User: The target is a response regulator from Bacteroidota, possibly just one domain of it, paired with a 65-residue minibinder.

Target sequence: MEVSIYWSIKSKQYYQYLFYLYRLIWKPIKKLLFIDDEPSLLELAPLMFDEYEVLASNAAGSILNLIEKFNPDIILLDIFMRMGGGLDICQTIKSHPKYASIPVLLMTAGTIKEEFYQYGADGIIEKPFDTPAVMMQISSLIE

Starting binder: NKDEEEEEFLENLGNSVEEFIINLFERVGDEGSLEEAFSIGLKAVKWYRRIKRIVLQRMRRRRLQ

Where is the site?

Model: It runs from a helical stretch of the target, rich in tyrosine and leucine, across loops to a strand around Glu53. The binder meets it with two helices. All structures and binding outcomes here are predictions, with no measured affinities behind them.

User: The first round swaps the binder's glutamate 11 to arginine and isoleucine 22 to leucine. What happens?

Model: It ranks about level with the start, which remains the running best. Both positions lie in the first helix, at the interface's margin. Either side chain at 11 only grazes target Trp26, and Leu22 merely brushes target Leu18 and Tyr22.

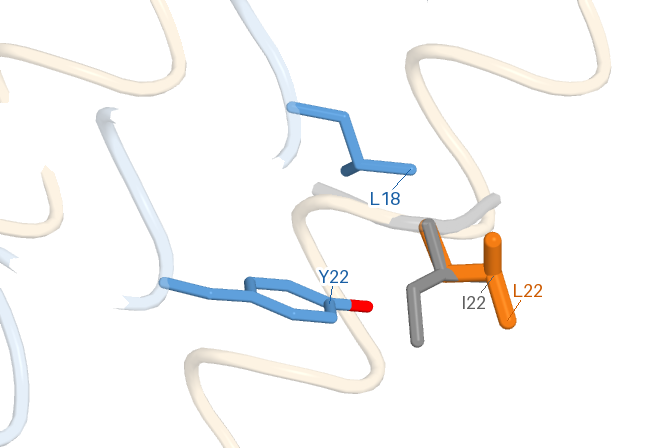
Isoleucine 22 to leucine beside target Leu18 and Tyr22, with the old side chain gray, the new one orange and target residues blue. Throughout, dashed lines are the polar contacts of just the one model drawn; the discussion ignores those that don't recur across predictions.

User: What about glycine 29 to glutamate with tyrosine 48 to phenylalanine?

Model: Predicted binding is essentially unchanged, so neither is kept. Glu29, in the binder's loop, hardly reaches the target. In the second helix, Phe48 rests on target Ile25 as tyrosine does, suggesting the hydroxyl is dispensable.

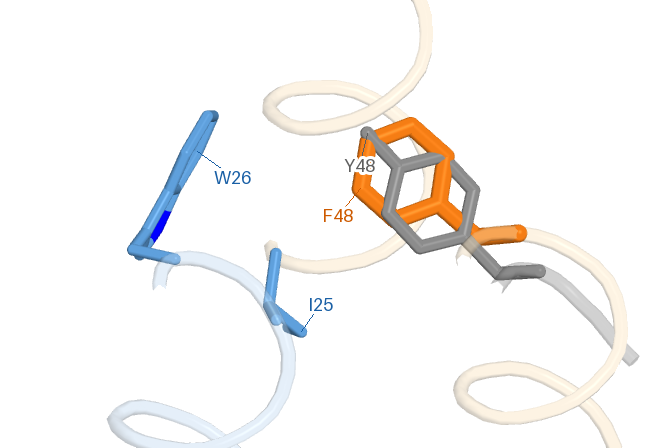
Tyrosine 48 to phenylalanine, with target Ile25 and Trp26.

User: And glycine 14 to alanine with tyrosine 48 to arginine?

Model: That ranks far worse. Arg48 still lies against target Ile25 and hydrogen-bonds to its backbone, but Ala14, in the first helix, makes no steady contact. Nearby, binder Asn15 and Val17 lose target Trp26 and Ile25. Either swap could be responsible.

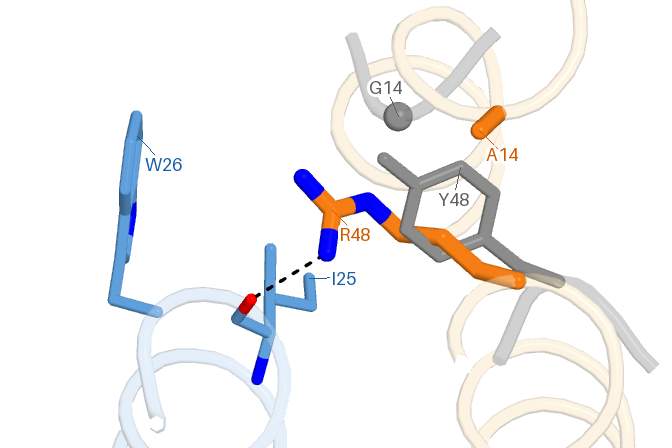
Tyrosine 48 to arginine and glycine 14 to alanine, with target Ile25 and Trp26.

User: Phenylalanine 25 to valine, together with arginine 60 to lysine?

Model: The pair is predicted to bind far worse. Phe25, in the first helix, covers target Tyr14, Tyr17, Leu18 and Leu21, while the smaller valine reaches only Tyr14. Late in the second helix, Lys60 trades arginine's salt bridge with target Glu53 for a hydrogen bond to target Val54's backbone.

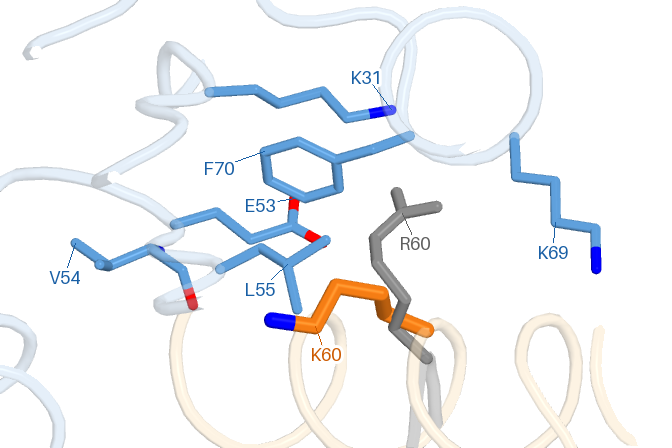
Arginine 60 to lysine among target Lys31, Glu53, Val54 and Phe70.

User: How does glycine 41 to isoleucine fare alone?

Model: By the model, it is much less likely to bind. Gly41, in the second helix, just skims target Leu21. Isoleucine presses on target Leu18 and Leu21, but binder Ile21 loses Leu21, and binder Phe25 loses its backbone hydrogen bond to target Tyr14. The added bulk probably crowds an already filled space.

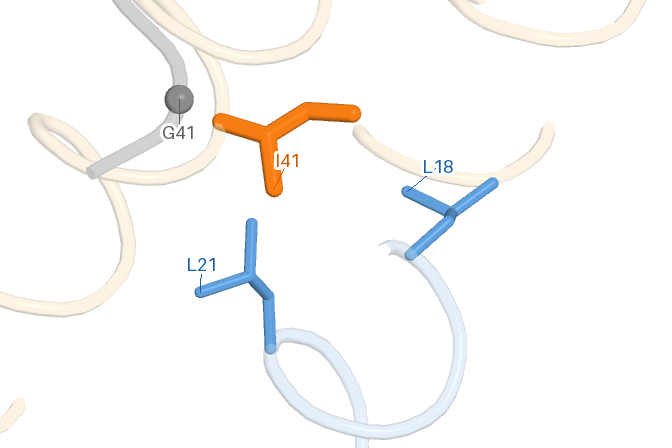
Glycine 41 to isoleucine, with target Leu18 and Leu21.

User: Glycine 14 to valine, with leucine 64 to glutamate?

Model: The ranking holds about steady, and the start stays. Val14 settles against target Trp26 as binder Asn15 leaves it. Glu64, at the second helix's tip, only brushes target Lys69. Since valine fits at 14, Arg48 seems the likelier cause of the earlier drop.

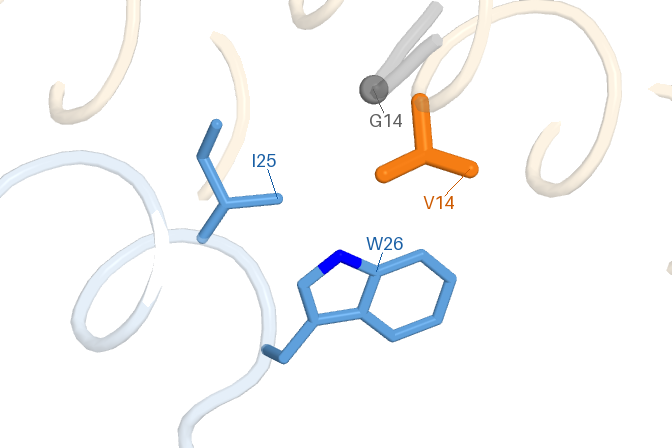
Glycine 14 to valine, with target Ile25 and Trp26.

User: What comes of arginine 53 to tyrosine and glutamine 57 to glutamate?

Model: They rank worse. Both sit in the second helix, facing acidic residues. Tyrosine lies on target Tyr52 and Glu53 but lacks arginine's hydrogen bond to target Asp50's backbone. Glu57 gives up glutamine's packing on target Glu53, perhaps through repulsion, and binder Arg60's salt bridge disappears.

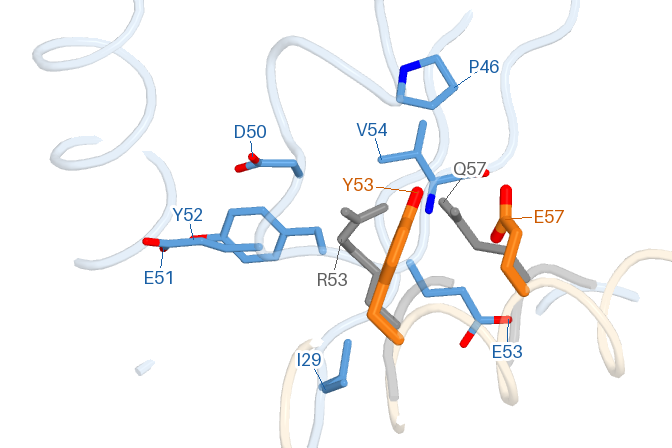
Arginine 53 to tyrosine and glutamine 57 to glutamate, with target Asp50, Glu51, Tyr52 and Glu53.

User: Phenylalanine 25 to asparagine, plus arginine 49 to valine?

Model: This is predicted to bind far worse, with no reliable placement on the target. A small polar group replaces the ring at 25. Valine also cannot make the hydrogen bonds that Arg49, midway along the second helix, offers the backbone of target Leu24, Lys27 and Pro28. Either loss might suffice.

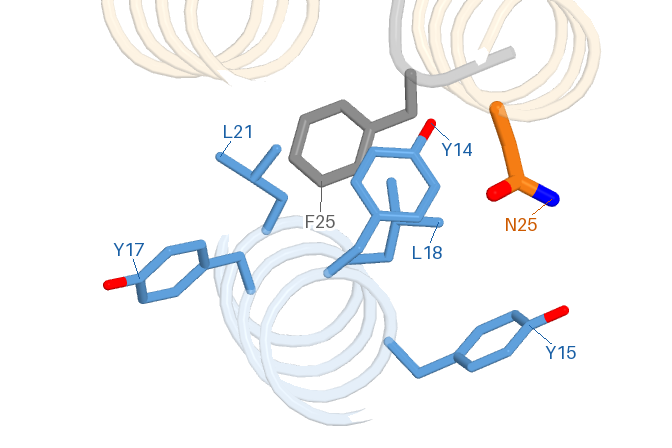
Phenylalanine 25 to asparagine, with target Tyr14, Tyr17, Leu18 and Leu21.

User: And arginine 60 to lysine by itself?

Model: It ranks worse. Lysine keeps the charge but scarcely meets target Glu53 and Phe70, where arginine makes a salt bridge and packs. The drop is smaller than when Val25 accompanies it, suggesting that valine does harm of its own.

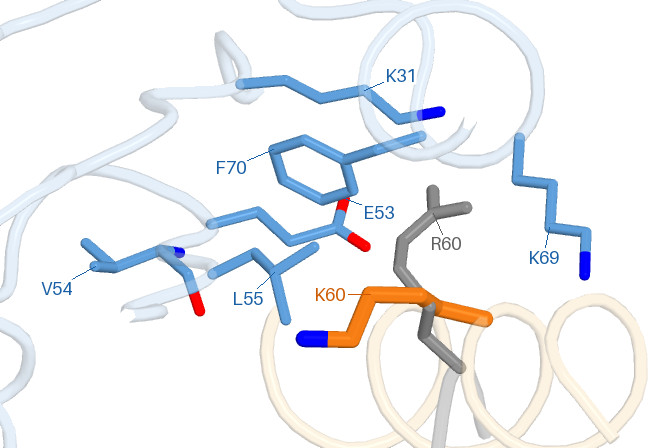
Arginine 60 to lysine, with target Lys31, Glu53 and Phe70.

User: Arginine 53 to glutamate with leucine 64 to tryptophan?

Model: The model makes this pair less likely to bind. Trp64 spreads over target Leu55, Leu66, Lys69 and Phe70, but the new glutamate loses arginine's hold on target Asp50, Glu51 and Tyr52. An acid facing acids plausibly outweighs the extra packing, though neither swap is isolated.

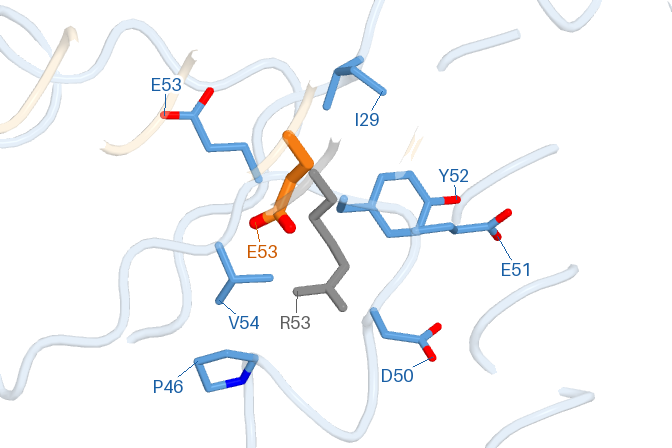
Arginine 53 to glutamate, with target Asp50, Glu51, Tyr52 and Glu53.

User: What about glutamate 18 to aspartate and isoleucine 21 to arginine?

Model: The design ranks far worse, and its position on the target becomes uncertain. In the first helix, Glu18 normally lies against target Tyr22, and Ile21 against target Leu21. Burying arginine's charge against leucine is probably costly, though the shorter aspartate may contribute.

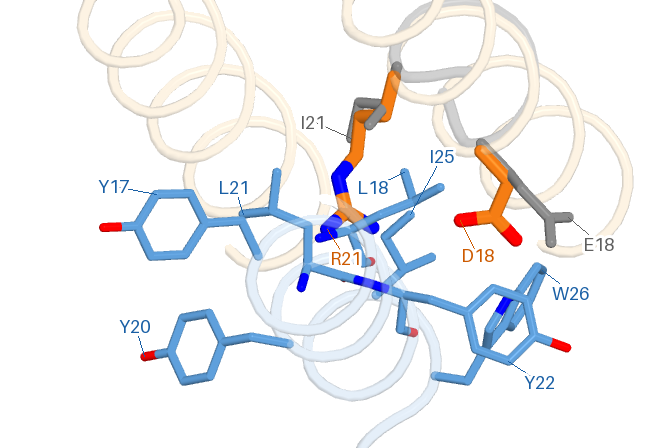
Isoleucine 21 to arginine and glutamate 18 to aspartate, overlaid on the earlier design's pose, with target Leu21, Tyr22 and Trp26.

User: Arginine 60 to serine?

Model: This ranks better and becomes the running best. Serine hydrogen-bonds to target Glu53 and still touches target Phe70. It may help by holding Glu53 without placing a positive charge near target Lys31, whereas lysine keeps the charge and holds poorly. That explanation is partial, since binder Arg63 now approaches Lys31.

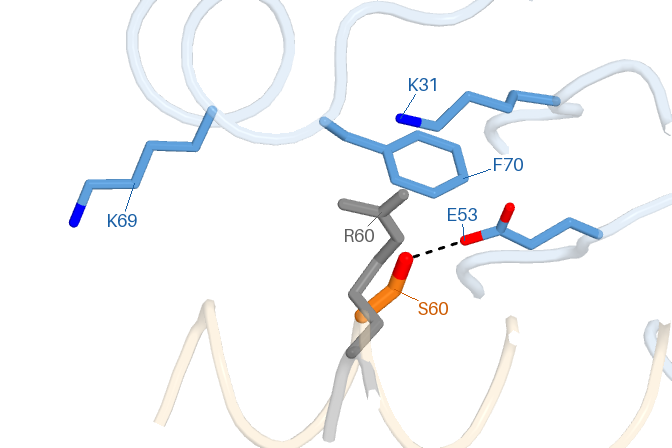
Arginine 60 to serine, with target Lys31, Glu53 and Phe70.

User: On that design, phenylalanine 25 to isoleucine and lysine 52 to valine?

Model: Predicted binding is worse, so both are dropped. Val52, in the second helix, keeps lysine's contact with target Ile29. Ile25 on the binder retains target Tyr14 and Leu18 but loses Tyr17, Leu21 and the backbone hydrogen bond, making the missing ring the likelier cause.

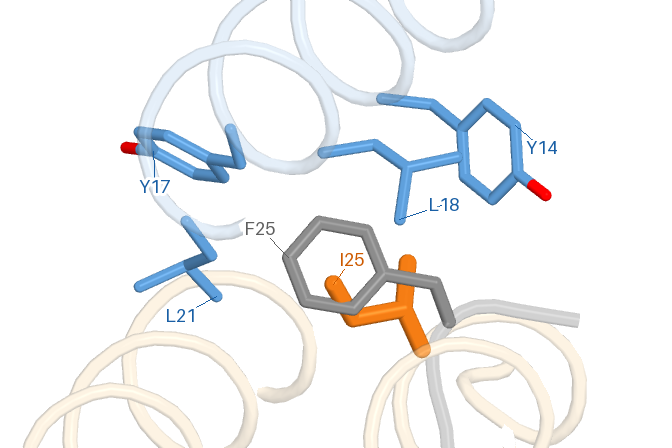
Phenylalanine 25 to isoleucine, with target Tyr14, Tyr17, Leu18 and Leu21.

User: Glycine 29 to glutamate with glutamine 57 to histidine?

Model: Together they are predicted to bind better, and both join Ser60 in the running best. Histidine keeps glutamine's packing on target Glu53, adds a hydrogen bond to it and reaches target Leu55. Glu29 only skims target Ile5 and Trp7. The contacts point toward histidine, but it is never tried alone.

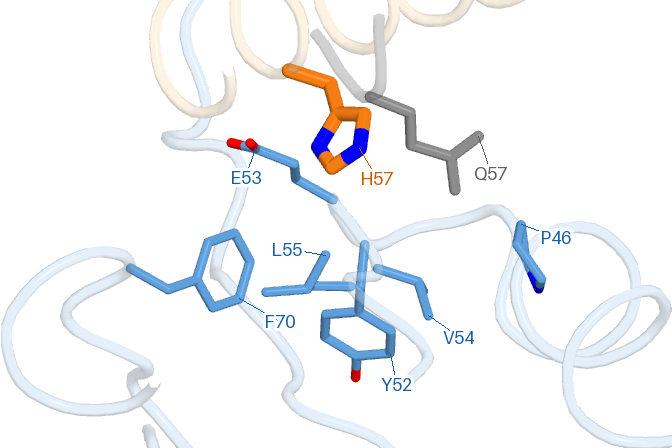
Glutamine 57 to histidine, with target Glu53, Val54 and Leu55.

User: How about arginine 49 to valine alone?

Model: It is far less likely to bind, by the model, which finds no dependable pose. Arginine packs against target Leu24 and Lys27 and hydrogen-bonds to their backbone, apparently anchoring the binder. Valine has neither the reach nor the donors. This swap could therefore explain the earlier drop with Asn25 by itself.

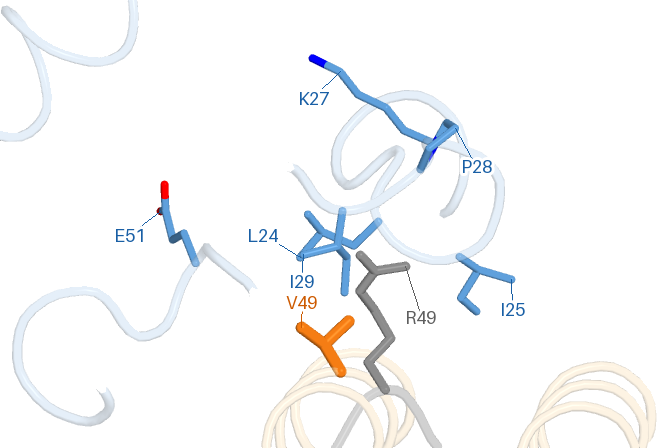
Arginine 49 to valine, with target Leu24, Lys27 and Pro28.

User: And glutamate 35 to alanine?

Model: It ranks about the same, leaving the running best in place. Glu35, early in the second helix, packs against and hydrogen-bonds to target Tyr17, while alanine makes no lasting contact. That interaction seems to add little.

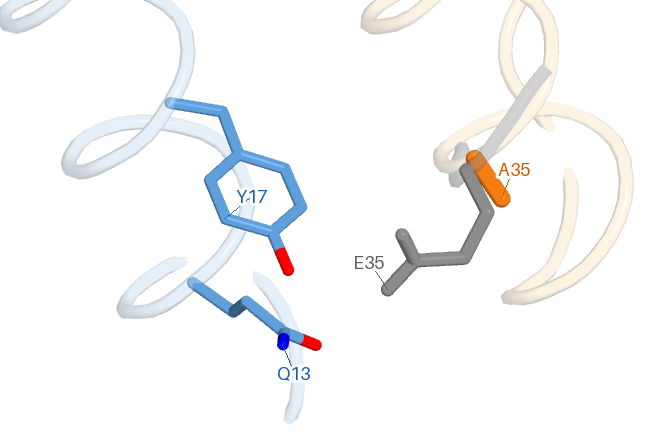
Glutamate 35 to alanine, with target Gln13 and Tyr17.

User: Which design is best overall?

Model: The one carrying arginine 60 to serine, glycine 29 to glutamate and glutamine 57 to histidine. It ranks far better than the start, with a confidently predicted interface.

Final binder: NKDEEEEEFLENLGNSVEEFIINLFERVEDEGSLEEAFSIGLKAVKWYRRIKRIVLHRMSRRRLQ

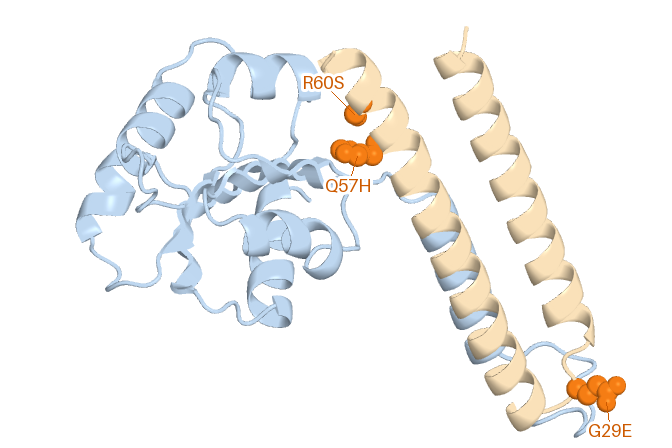
The whole final complex, with the target pale blue, the binder pale orange and side chains that differ from the start as orange spheres.

User: What does this target want from a binder?

Model: The predictions favor a close hydrophobic fit over the target helix from Tyr14 to Ile25. That means a large ring at binder 25, a nonpolar side chain at 21, glycine at 41 and probably either tyrosine or phenylalanine at 48. Binder Leu34, Phe38, Leu42 and Val45 complete this surface, though none is varied.

Farther along, they favor arginine at binder 49 to grip the target backbone, and probably at 53 beside the acidic loop. Around target Glu53, they favor compact hydrogen-bond donors: serine at binder 60 and, less certainly, histidine at 57. Binder positions 11, 22 and 35 look tolerant.

The swaps to avoid are those that add bulk at 41, shorten Arg49 or put lysine at 60. Judging from paired swaps, it also seems best to avoid shrinking Phe25, charging 21 or 48, or placing acids at 53 or 57.